# Mutating a minibinder against a Rhodocyclales acylphosphatase

An arginine, long and positively charged, stood out on a helix of the target, an acylphosphatase from Rhodocyclales. The same helix presented several alanines, a glutamine, a glutamate and a leucine, with loops nearby.

Target sequence: MPDHSKPATSLVLRVRGKVQGVGYRAAAQAEALRLGLQGWVRNRADGSVEALVAGSEEAVERFVEWSRSGPPAAKVAEVACSPAAEEAPAGPFGVRPTY

Starting minibinder, 85 residues: SRQLLEFFQQQRKDFEDGKMDDDEAEDVFFAMLYIGGHTTKDKGLPNKYKEEYKRILKGSKKEKRKFVAKNFDYYEKLLLKYVAQ

Co-folded model of the target and the binder:
Amino acid sequence: MPDHSKPATSLVLRVRGKVQGVGYRAAAQAEALRLGLQGWVRNRADGSVEALVAGSEEAVERFVEWSRSGPPAAKVAEVACSPAAEEAPAGPFGVRPTY
Amino acid sequence: SRQLLEFFQQQRKDFEDGKMDDDEAEDVFFAMLYIGGHTTKDKGLPNKYKEEYKRILKGSKKEKRKFVAKNFDYYEKLLLKYVAQ
């Protein structure tokens, strides 16, 4: 998986484990807002959490590192990152409906 | 950090205007938990807030909504201090 060191970065994360029903989305939104990231987070029907995060390379890297732990009640087994195919939406980082 | 403060203030307004369902209120509860952990650093929250968190974390969405309603002032003040630094 390629690592991007450019000043602007956009990633899709897929987080697996005990990650739904534990406040993951709310904590991810708060973390992204603290870091100034754009994007969204949602639950997936398969039990995973998916996020698109866009911003400075440093902020994205900090978010990915946080995502490996998540909120206190989460038990994260895997974080898979891939380059984002879509642009982050305008406006503050949001929560999307379950897909 | 100003984005998080602005988001929290908008959530408070939506809650006070009656525009927030139980799922959204639960999300605000978890945002409050995040705020408490980040803004109090090594000192942490006072013990009574910690004990209430533990109980409410296991509680219903209605219990979380009541916690949210009661504690908006406290968590907004924490964020204001954090942003001012």
């Amino acid at each position: 998986m390629p690592d991007h060191s450019k000043p602007a970065t956009s990633l899709v994360l897929r987080v697996r484990g005990k990650v739904q029903g534990v406040g993951y989305r709310a904590a991810a939104q708060a973390e992204a807002l603290r870091l100034g990231l754009q994007g969204w987070v949602r639950n997936r029907a398969d039990g995973s959490v998916e996020a698109l995060v866009a911003g400075s390379e440093e902020a994205v890297e900090r978010f990915v590192e946080w995502s490996r732990s998540g909120p206190p009640a989460a038990k994260v087994a895997e974080v898979a990152c891939s380059p984002a195919a879509e642009e982050a939406p305008a406006g503050p980082f949001g929560v999307r409906p379950t897909y | 950090s100003r984005q998080l403060l602005e988001f929290f203030q908008q959530q408070r307004k939506d809650f006070e205007d009656g525009k927030m369902d139980d799922d959204e209120a639960e999300d605000v509860f978890f945002a409050m938990l995040y705020i408490g952990g980040h803004t109090t650093k090594d000192k942490g929250l006072p013990n009574k807030y910690k004990e209430e968190y533990k109980r409410i974390l296991k509680g219903s969405k209605k219990e979380k909504r009541k916690f949210v309603a009661k504690n908006f002032d406290y968590y907004e003040k924490l964020l204001l201090k954090y942003v001012a630094q």

All structures and binding outcomes here were computational estimates, and none was measured. Each design applied its mutations to the current lead, the best binder up to that point.

## Design 1

Binder phenylalanine 30, which lay against target Val22 and Gly23, was mutated to tyrosine. The calculation favored the change, and this design became the current lead. Tyr30 kept both loop contacts and also reached target Ala26, suggesting that the hydroxyl usefully extended the ring toward the target helix.

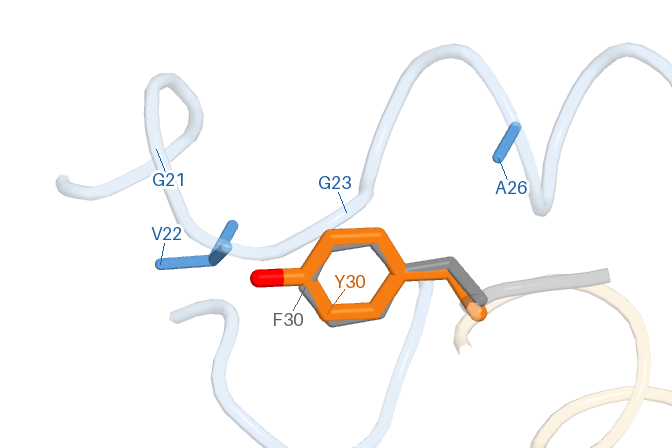
Binder phenylalanine 30 (gray) to tyrosine (orange), with target Gly21, Val22, Gly23 and Ala26 (blue). These views use one predicted model apiece and draw its polar contacts as dashes; the discussion ignores those that don't recur across predictions.

## Design 2

Tyrosine 30 to phenylalanine was combined with leucine 33 to arginine. Binder Tyr30 had touched target Val22, Gly23 and Ala26, while binder Leu33 had no consistent partner. The pair was predicted to impair binding severely and was dropped. No reliable bound arrangement emerged. Since Phe30 only restored the starting residue, the bulky, charged arginine probably added to the damage.

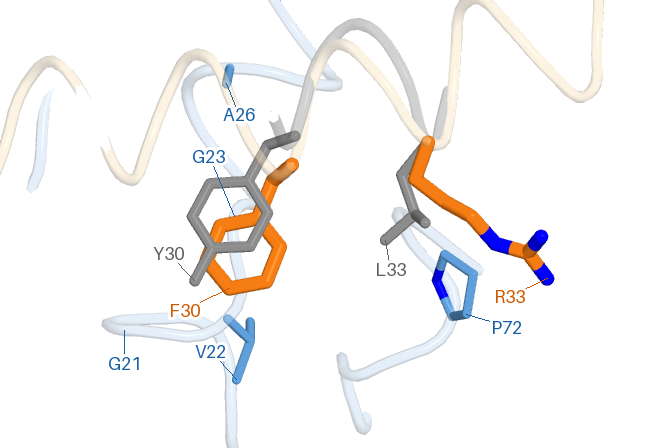
Binder tyrosine 30 to phenylalanine and leucine 33 to arginine, with target Val22, Gly23, Ala26 and Pro72.

## Design 3

Binder leucine 4 and tyrosine 30 were both mutated to glutamine. Leu4, in helix 1, had rested on target Ala30, Leu33 and Arg34, and Tyr30 on target Val22, Gly23 and Ala26. The calculation strongly disfavored this design, and the lead stood. The binder could not be placed with confidence. Polar amides may have suited these largely nonpolar patches poorly, though the two effects could not be separated.

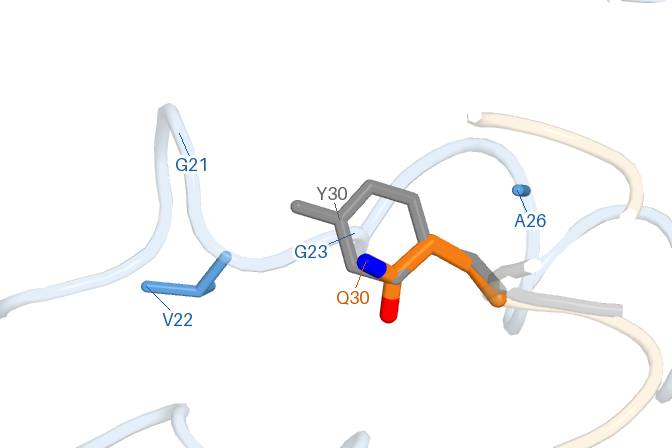
Binder tyrosine 30 to glutamine, overlaid on the earlier design's pose, with target Val22, Gly23 and Ala26.

## Design 4

Leucine 4 to valine came with histidine 38 to glutamine. Binder Leu4 had contacted target Ala30, Leu33 and Arg34, and binder His38 had leaned on that arginine and hydrogen-bonded to it. Predicted binding was greatly impaired, so neither mutation was kept. The modelled complex was too uncertain to interpret. Valine's shorter reach was a possible cause, but either mutation could have contributed.

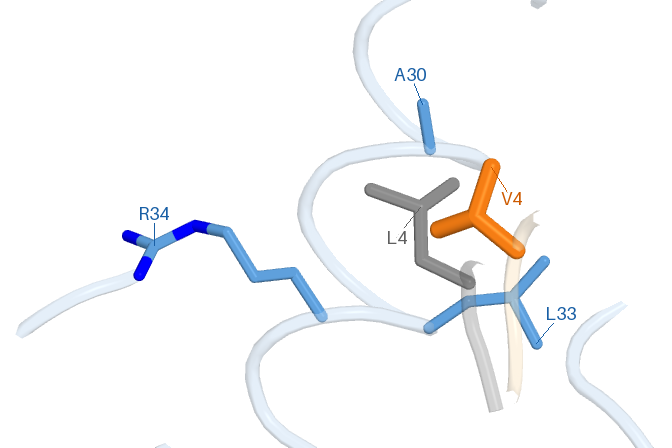
Binder leucine 4 to valine, with target Ala30, Leu33 and Arg34.

## Design 5

In binder helix 2, alanine 31, which only grazed target Ala26, was mutated to isoleucine. This was predicted to improve binding greatly, and the design took over as the current lead. Ile31 sat against target Ala26. Its larger side chain, branched close to the backbone, plausibly fitted the shallow surface better than a lone methyl group.

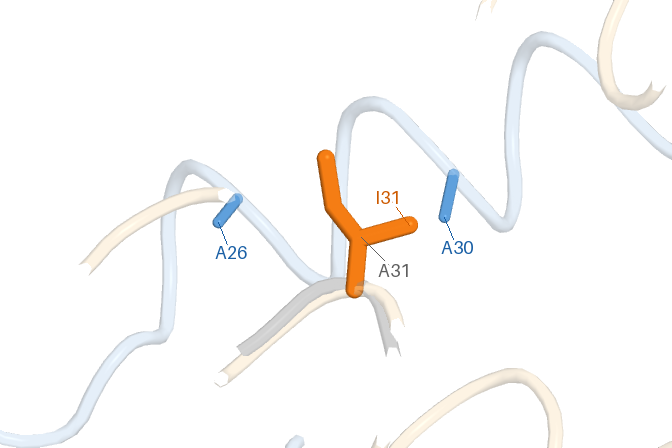
Binder alanine 31 to isoleucine, with target Ala26 and Ala30.

## Design 6

Isoleucine 31 to threonine was paired with tyrosine 82 to methionine. Binder Ile31 had pressed on target Ala26, and Tyr82, in binder helix 4, on target Arg34. The calculation showed no clear preference, and the lead was retained.

Thr31 only brushed target Ala26, binder Asp27 lost its contact there, and Met82 had no lasting partner. These losses did not explain the level result. Threonine branches like isoleucine, so shape may have mattered more than the Ala26 contact itself.

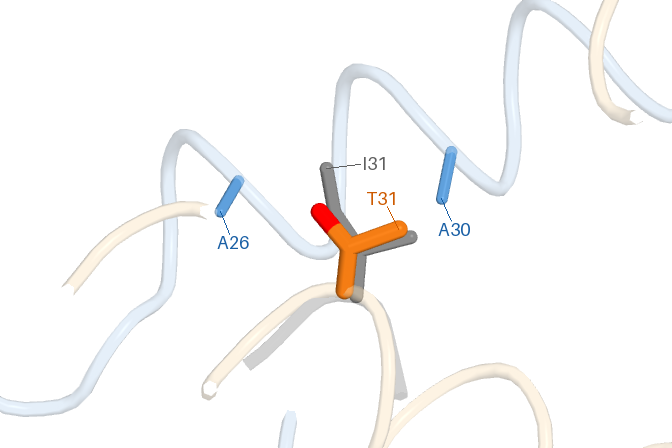
Binder isoleucine 31 to threonine, with target Ala26 and Ala30.

## Design 7

Binder histidine 38, which touched and hydrogen-bonded to target Arg34, was mutated to asparagine. Predicted binding was essentially unchanged, and the lead kept histidine. Asn38 scarcely reached the arginine, but binder Ser1 gained a hydrogen bond to the backbone of target Leu33, and binder Leu33 met target Pro72. The histidine's bond seemed either dispensable or offset by these gains.

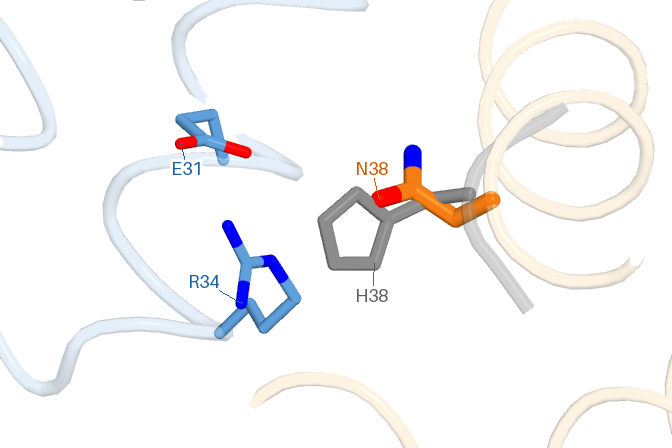
Binder histidine 38 to asparagine, with target Glu31 and Arg34.

## Design 8

Tyrosine 34 to serine accompanied histidine 38 to asparagine. Binder Tyr34 had covered target Ala30 and Glu31 and hydrogen-bonded to target Glu31 and Arg34, while His38 had engaged the same arginine. The pair was disfavored by the calculation and set aside.

Ser34 touched target Ala27 and bonded to target Arg34 through both side chain and backbone, and Asn38 rested on that arginine. Binder Ile31 and Leu57 reached target Ala30 and Ala73, respectively, while binder Gln3 left target Leu33. Because asparagine alone had been neutral, losing the tyrosine's ring and its bond to Glu31 was the likelier cause.

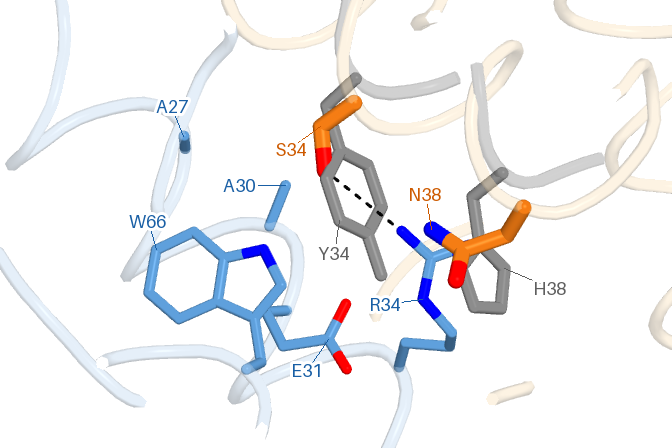
Binder tyrosine 34 to serine and histidine 38 to asparagine, with target Ala27, Ala30, Glu31 and Arg34.

## Design 9

Binder phenylalanine 7, lying across target Gln29 and Leu33, was mutated to glutamine. The change was predicted to impair binding sharply and was not carried forward. Gln7 still touched target Leu33 and hydrogen-bonded to target Gln29, and binder Tyr34 gained packing against target Arg34. A surface hydrogen bond, which must compete with water, apparently could not replace the broad nonpolar ring.

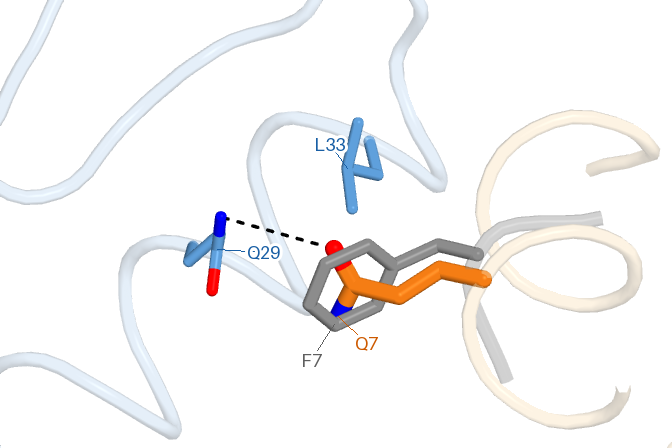
Binder phenylalanine 7 to glutamine, with target Gln29 and Leu33.

## Design 10

Binder tyrosine 82, which leaned on target Arg34, was mutated to valine. The calculation neither favored nor disfavored it, leaving the lead in place. Val82 made no persistent contact with the target, which suggested that the ring had contributed little.

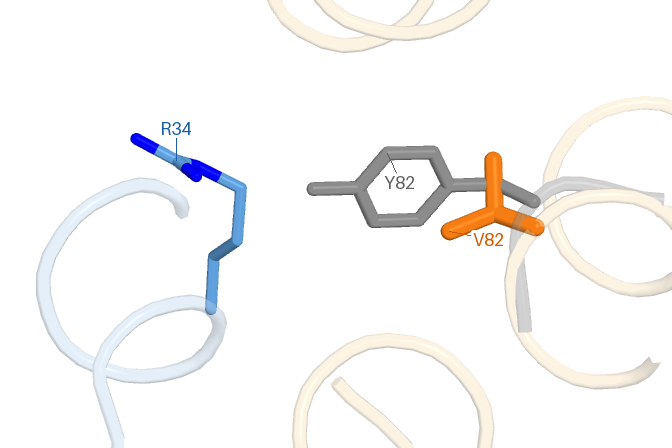
Binder tyrosine 82 to valine, with target Arg34.

## Design 11

Leucine 33 to valine and lysine 43 to leucine were made together in binder helix 2. Neither original residue had touched the target consistently. The combination was predicted to improve binding, and both mutations entered the current lead. Val33 settled against target Pro72, whereas Leu43 remained without a partner. A compact hydrophobic group on the proline ring was a plausible explanation, but neither mutation was tested alone.

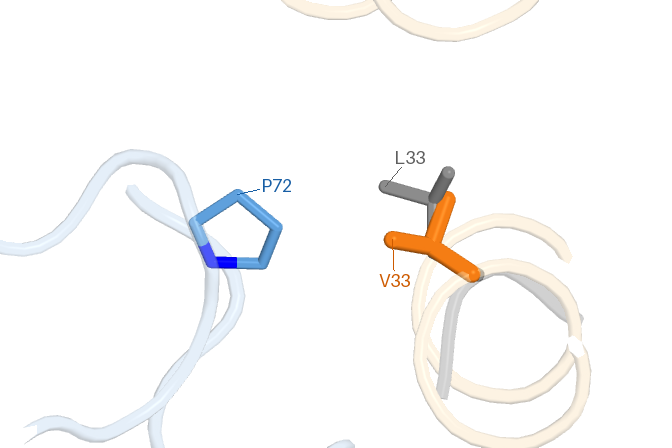
Binder leucine 33 to valine, with target Pro72.

## Design 12

Serine 1 to glutamate was combined with isoleucine 31 to methionine. Binder Ser1 had shared a backbone-to-backbone hydrogen bond with target Arg34, and Ile31 by now spanned target Ala26 and Ala30. The calculation disfavored the pair, and the lead held.

Glu1 preserved the backbone bond. Met31 lay on target Gln29 and Ala30, and binder Asp27 and Tyr30 both lost target Ala26. The long, unbranched methionine may have shifted helix 2, although an effect of the glutamate could not be excluded.

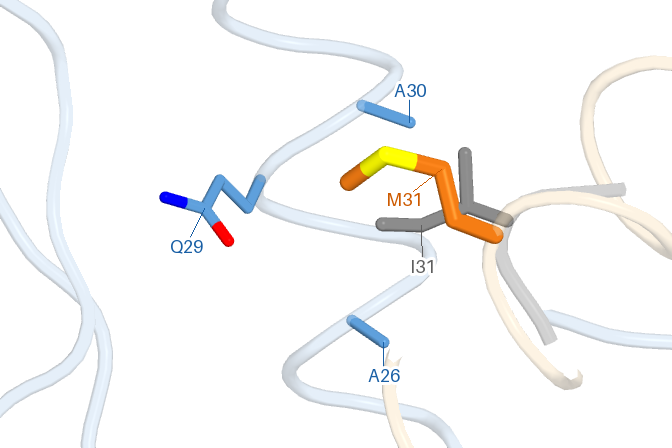
Binder isoleucine 31 to methionine, with target Ala26, Gln29 and Ala30.

## Design 13

Binder phenylalanine 7, in contact with target Gln29 and Leu33, was mutated to valine. Predicted binding was impaired, so phenylalanine stayed. Val7 held target Leu33 but no longer reached Gln29. The penalty was milder than with glutamine, suggesting that both nonpolar character and size mattered here.

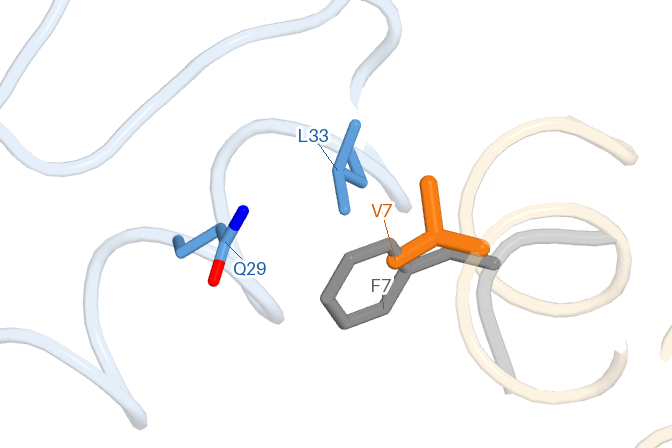
Binder phenylalanine 7 to valine, with target Gln29 and Leu33.

## Design 14

Glycine 37 in binder helix 2, which had no regular target contact, was mutated to glutamate. The prediction hardly moved, and the mutation was not adopted. Glu37 reached target Pro72, but a charged side chain probably gained little from that nonpolar ring.

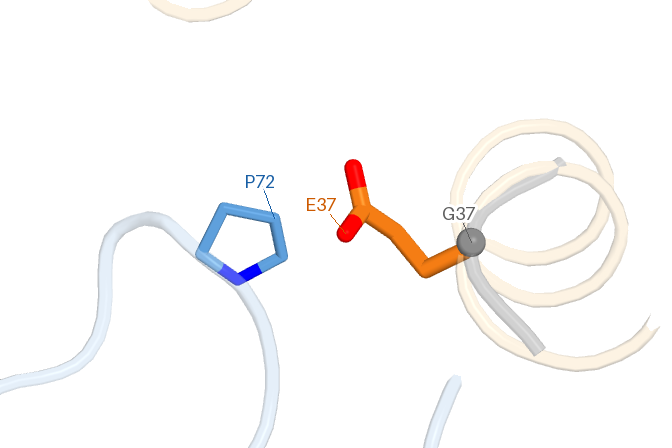
Binder glycine 37 to glutamate, with target Pro72.

## Design 15

Binder tyrosine 82, which in the current lead both touched and hydrogen-bonded to target Arg34, was mutated to leucine. Computed binding remained about level, and the lead was unchanged. Leu82 kept neither interaction. As with valine and methionine, the result implied that this position was peripheral.

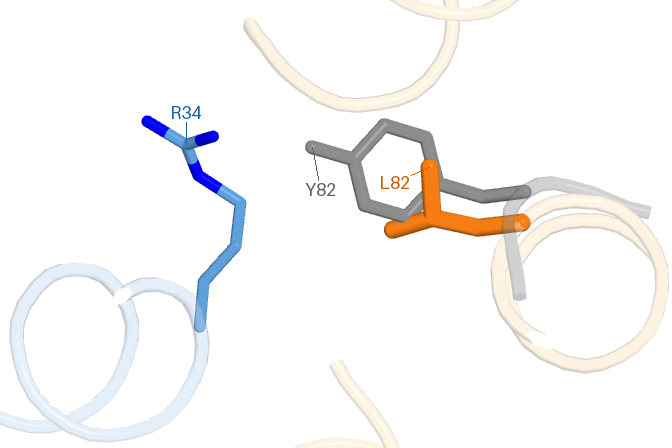
Binder tyrosine 82 to leucine, with target Arg34.

## Design 16

Aspartate 17 to asparagine, in binder helix 1, came with leucine 45 to isoleucine, in a binder loop. Neither original residue had a stable target contact. The calculation was indifferent, and both mutations were left out. The new side chains also stayed off the interface, consistent with conservative changes having little effect there.

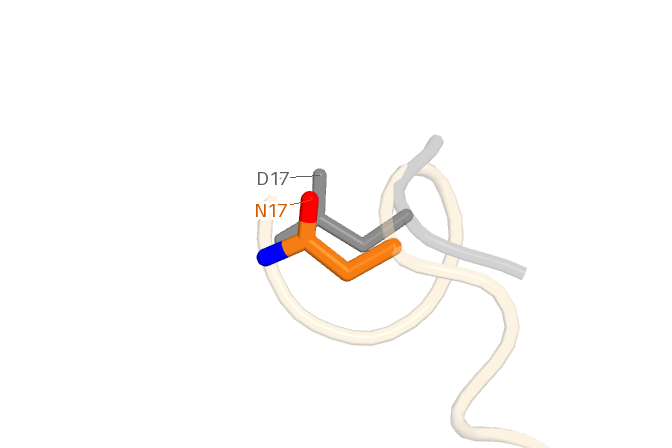
Binder aspartate 17 to asparagine, with no target residue close enough to be drawn.

## Design 17

Binder tyrosine 34 was mutated to methionine. It had lain over target Ala30 and Glu31, with hydrogen bonds to target Glu31 and Arg34. The design was heavily disfavored by the calculation and was discarded.

Met34 retained only target Ala30. Binder Tyr30 lost target Ala26, while binder Leu57 picked up target Pro72. The missing hydrogen bonds probably mattered, since the serine design, which still bonded to Arg34, had suffered less against its own lead.

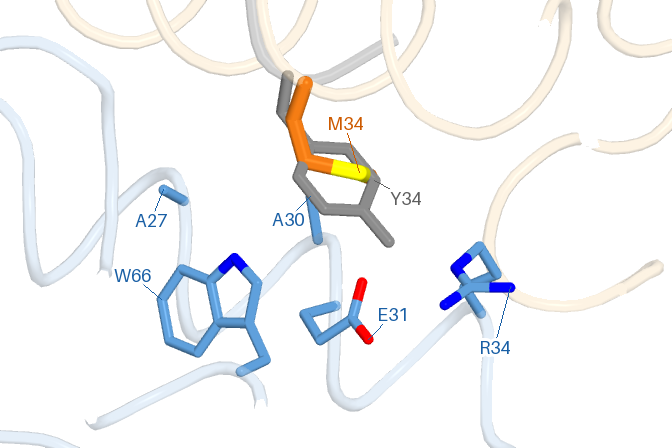
Binder tyrosine 34 to methionine, with target Ala27, Ala30, Glu31, Arg34 and Trp66.

## The final design and the target's preferences

Design 11 was the best overall, and the calculation strongly favored it over the start. It carried phenylalanine 30 to tyrosine, alanine 31 to isoleucine, leucine 33 to valine and lysine 43 to leucine, and its interface was predicted with confidence.

Final sequence: SRQLLEFFQQQRKDFEDGKMDDDEAEDVFYIMVYIGGHTTKDLGLPNKYKEEYKRILKGSKKEKRKFVAKNFDYYEKLLLKYVAQ

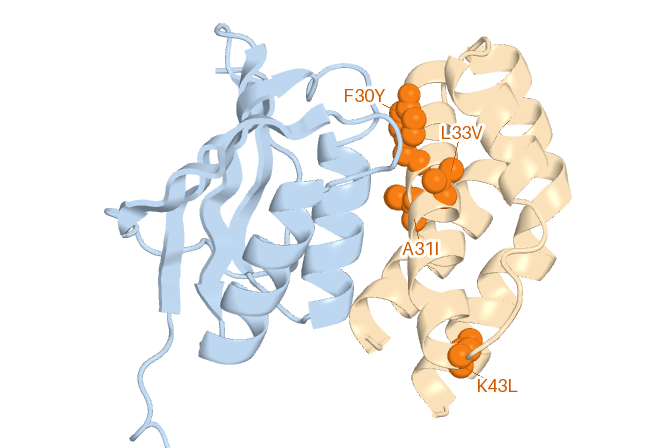
The whole final complex, with the target pale blue, the binder pale orange and side chains that differ from the start as orange spheres.

The predictions favored a binder that covered the target helix with nonpolar side chains and offered hydrogen bonds to its charged residues. On binder helix 1, this meant a large hydrophobic ring at position 7, over target Gln29 and Leu33. Binder Leu4 covered target Ala30, Leu33 and Arg34, though it was only ever mutated alongside another residue.

On binder helix 2, the predictions favored tyrosine at position 30, spanning the target's Val22 loop and Ala26, and a branched residue such as isoleucine at 31, over target Ala26 and Ala30. Tyrosine was also preferred at binder position 34, where it bridged target Glu31 and Arg34. Binder Val33, beside target Pro72, was favored in combination with Leu43.

Binder positions 37, 38 and 82 tolerated the single mutations tried, so a contact gained or lost did not always alter predicted binding. The clearest changes to avoid were those removing the aromatic residues at binder positions 7 and 34. Paired mutations also cast doubt on arginine at binder position 33, methionine at 31, glutamine at 4 or 30, and valine at 4.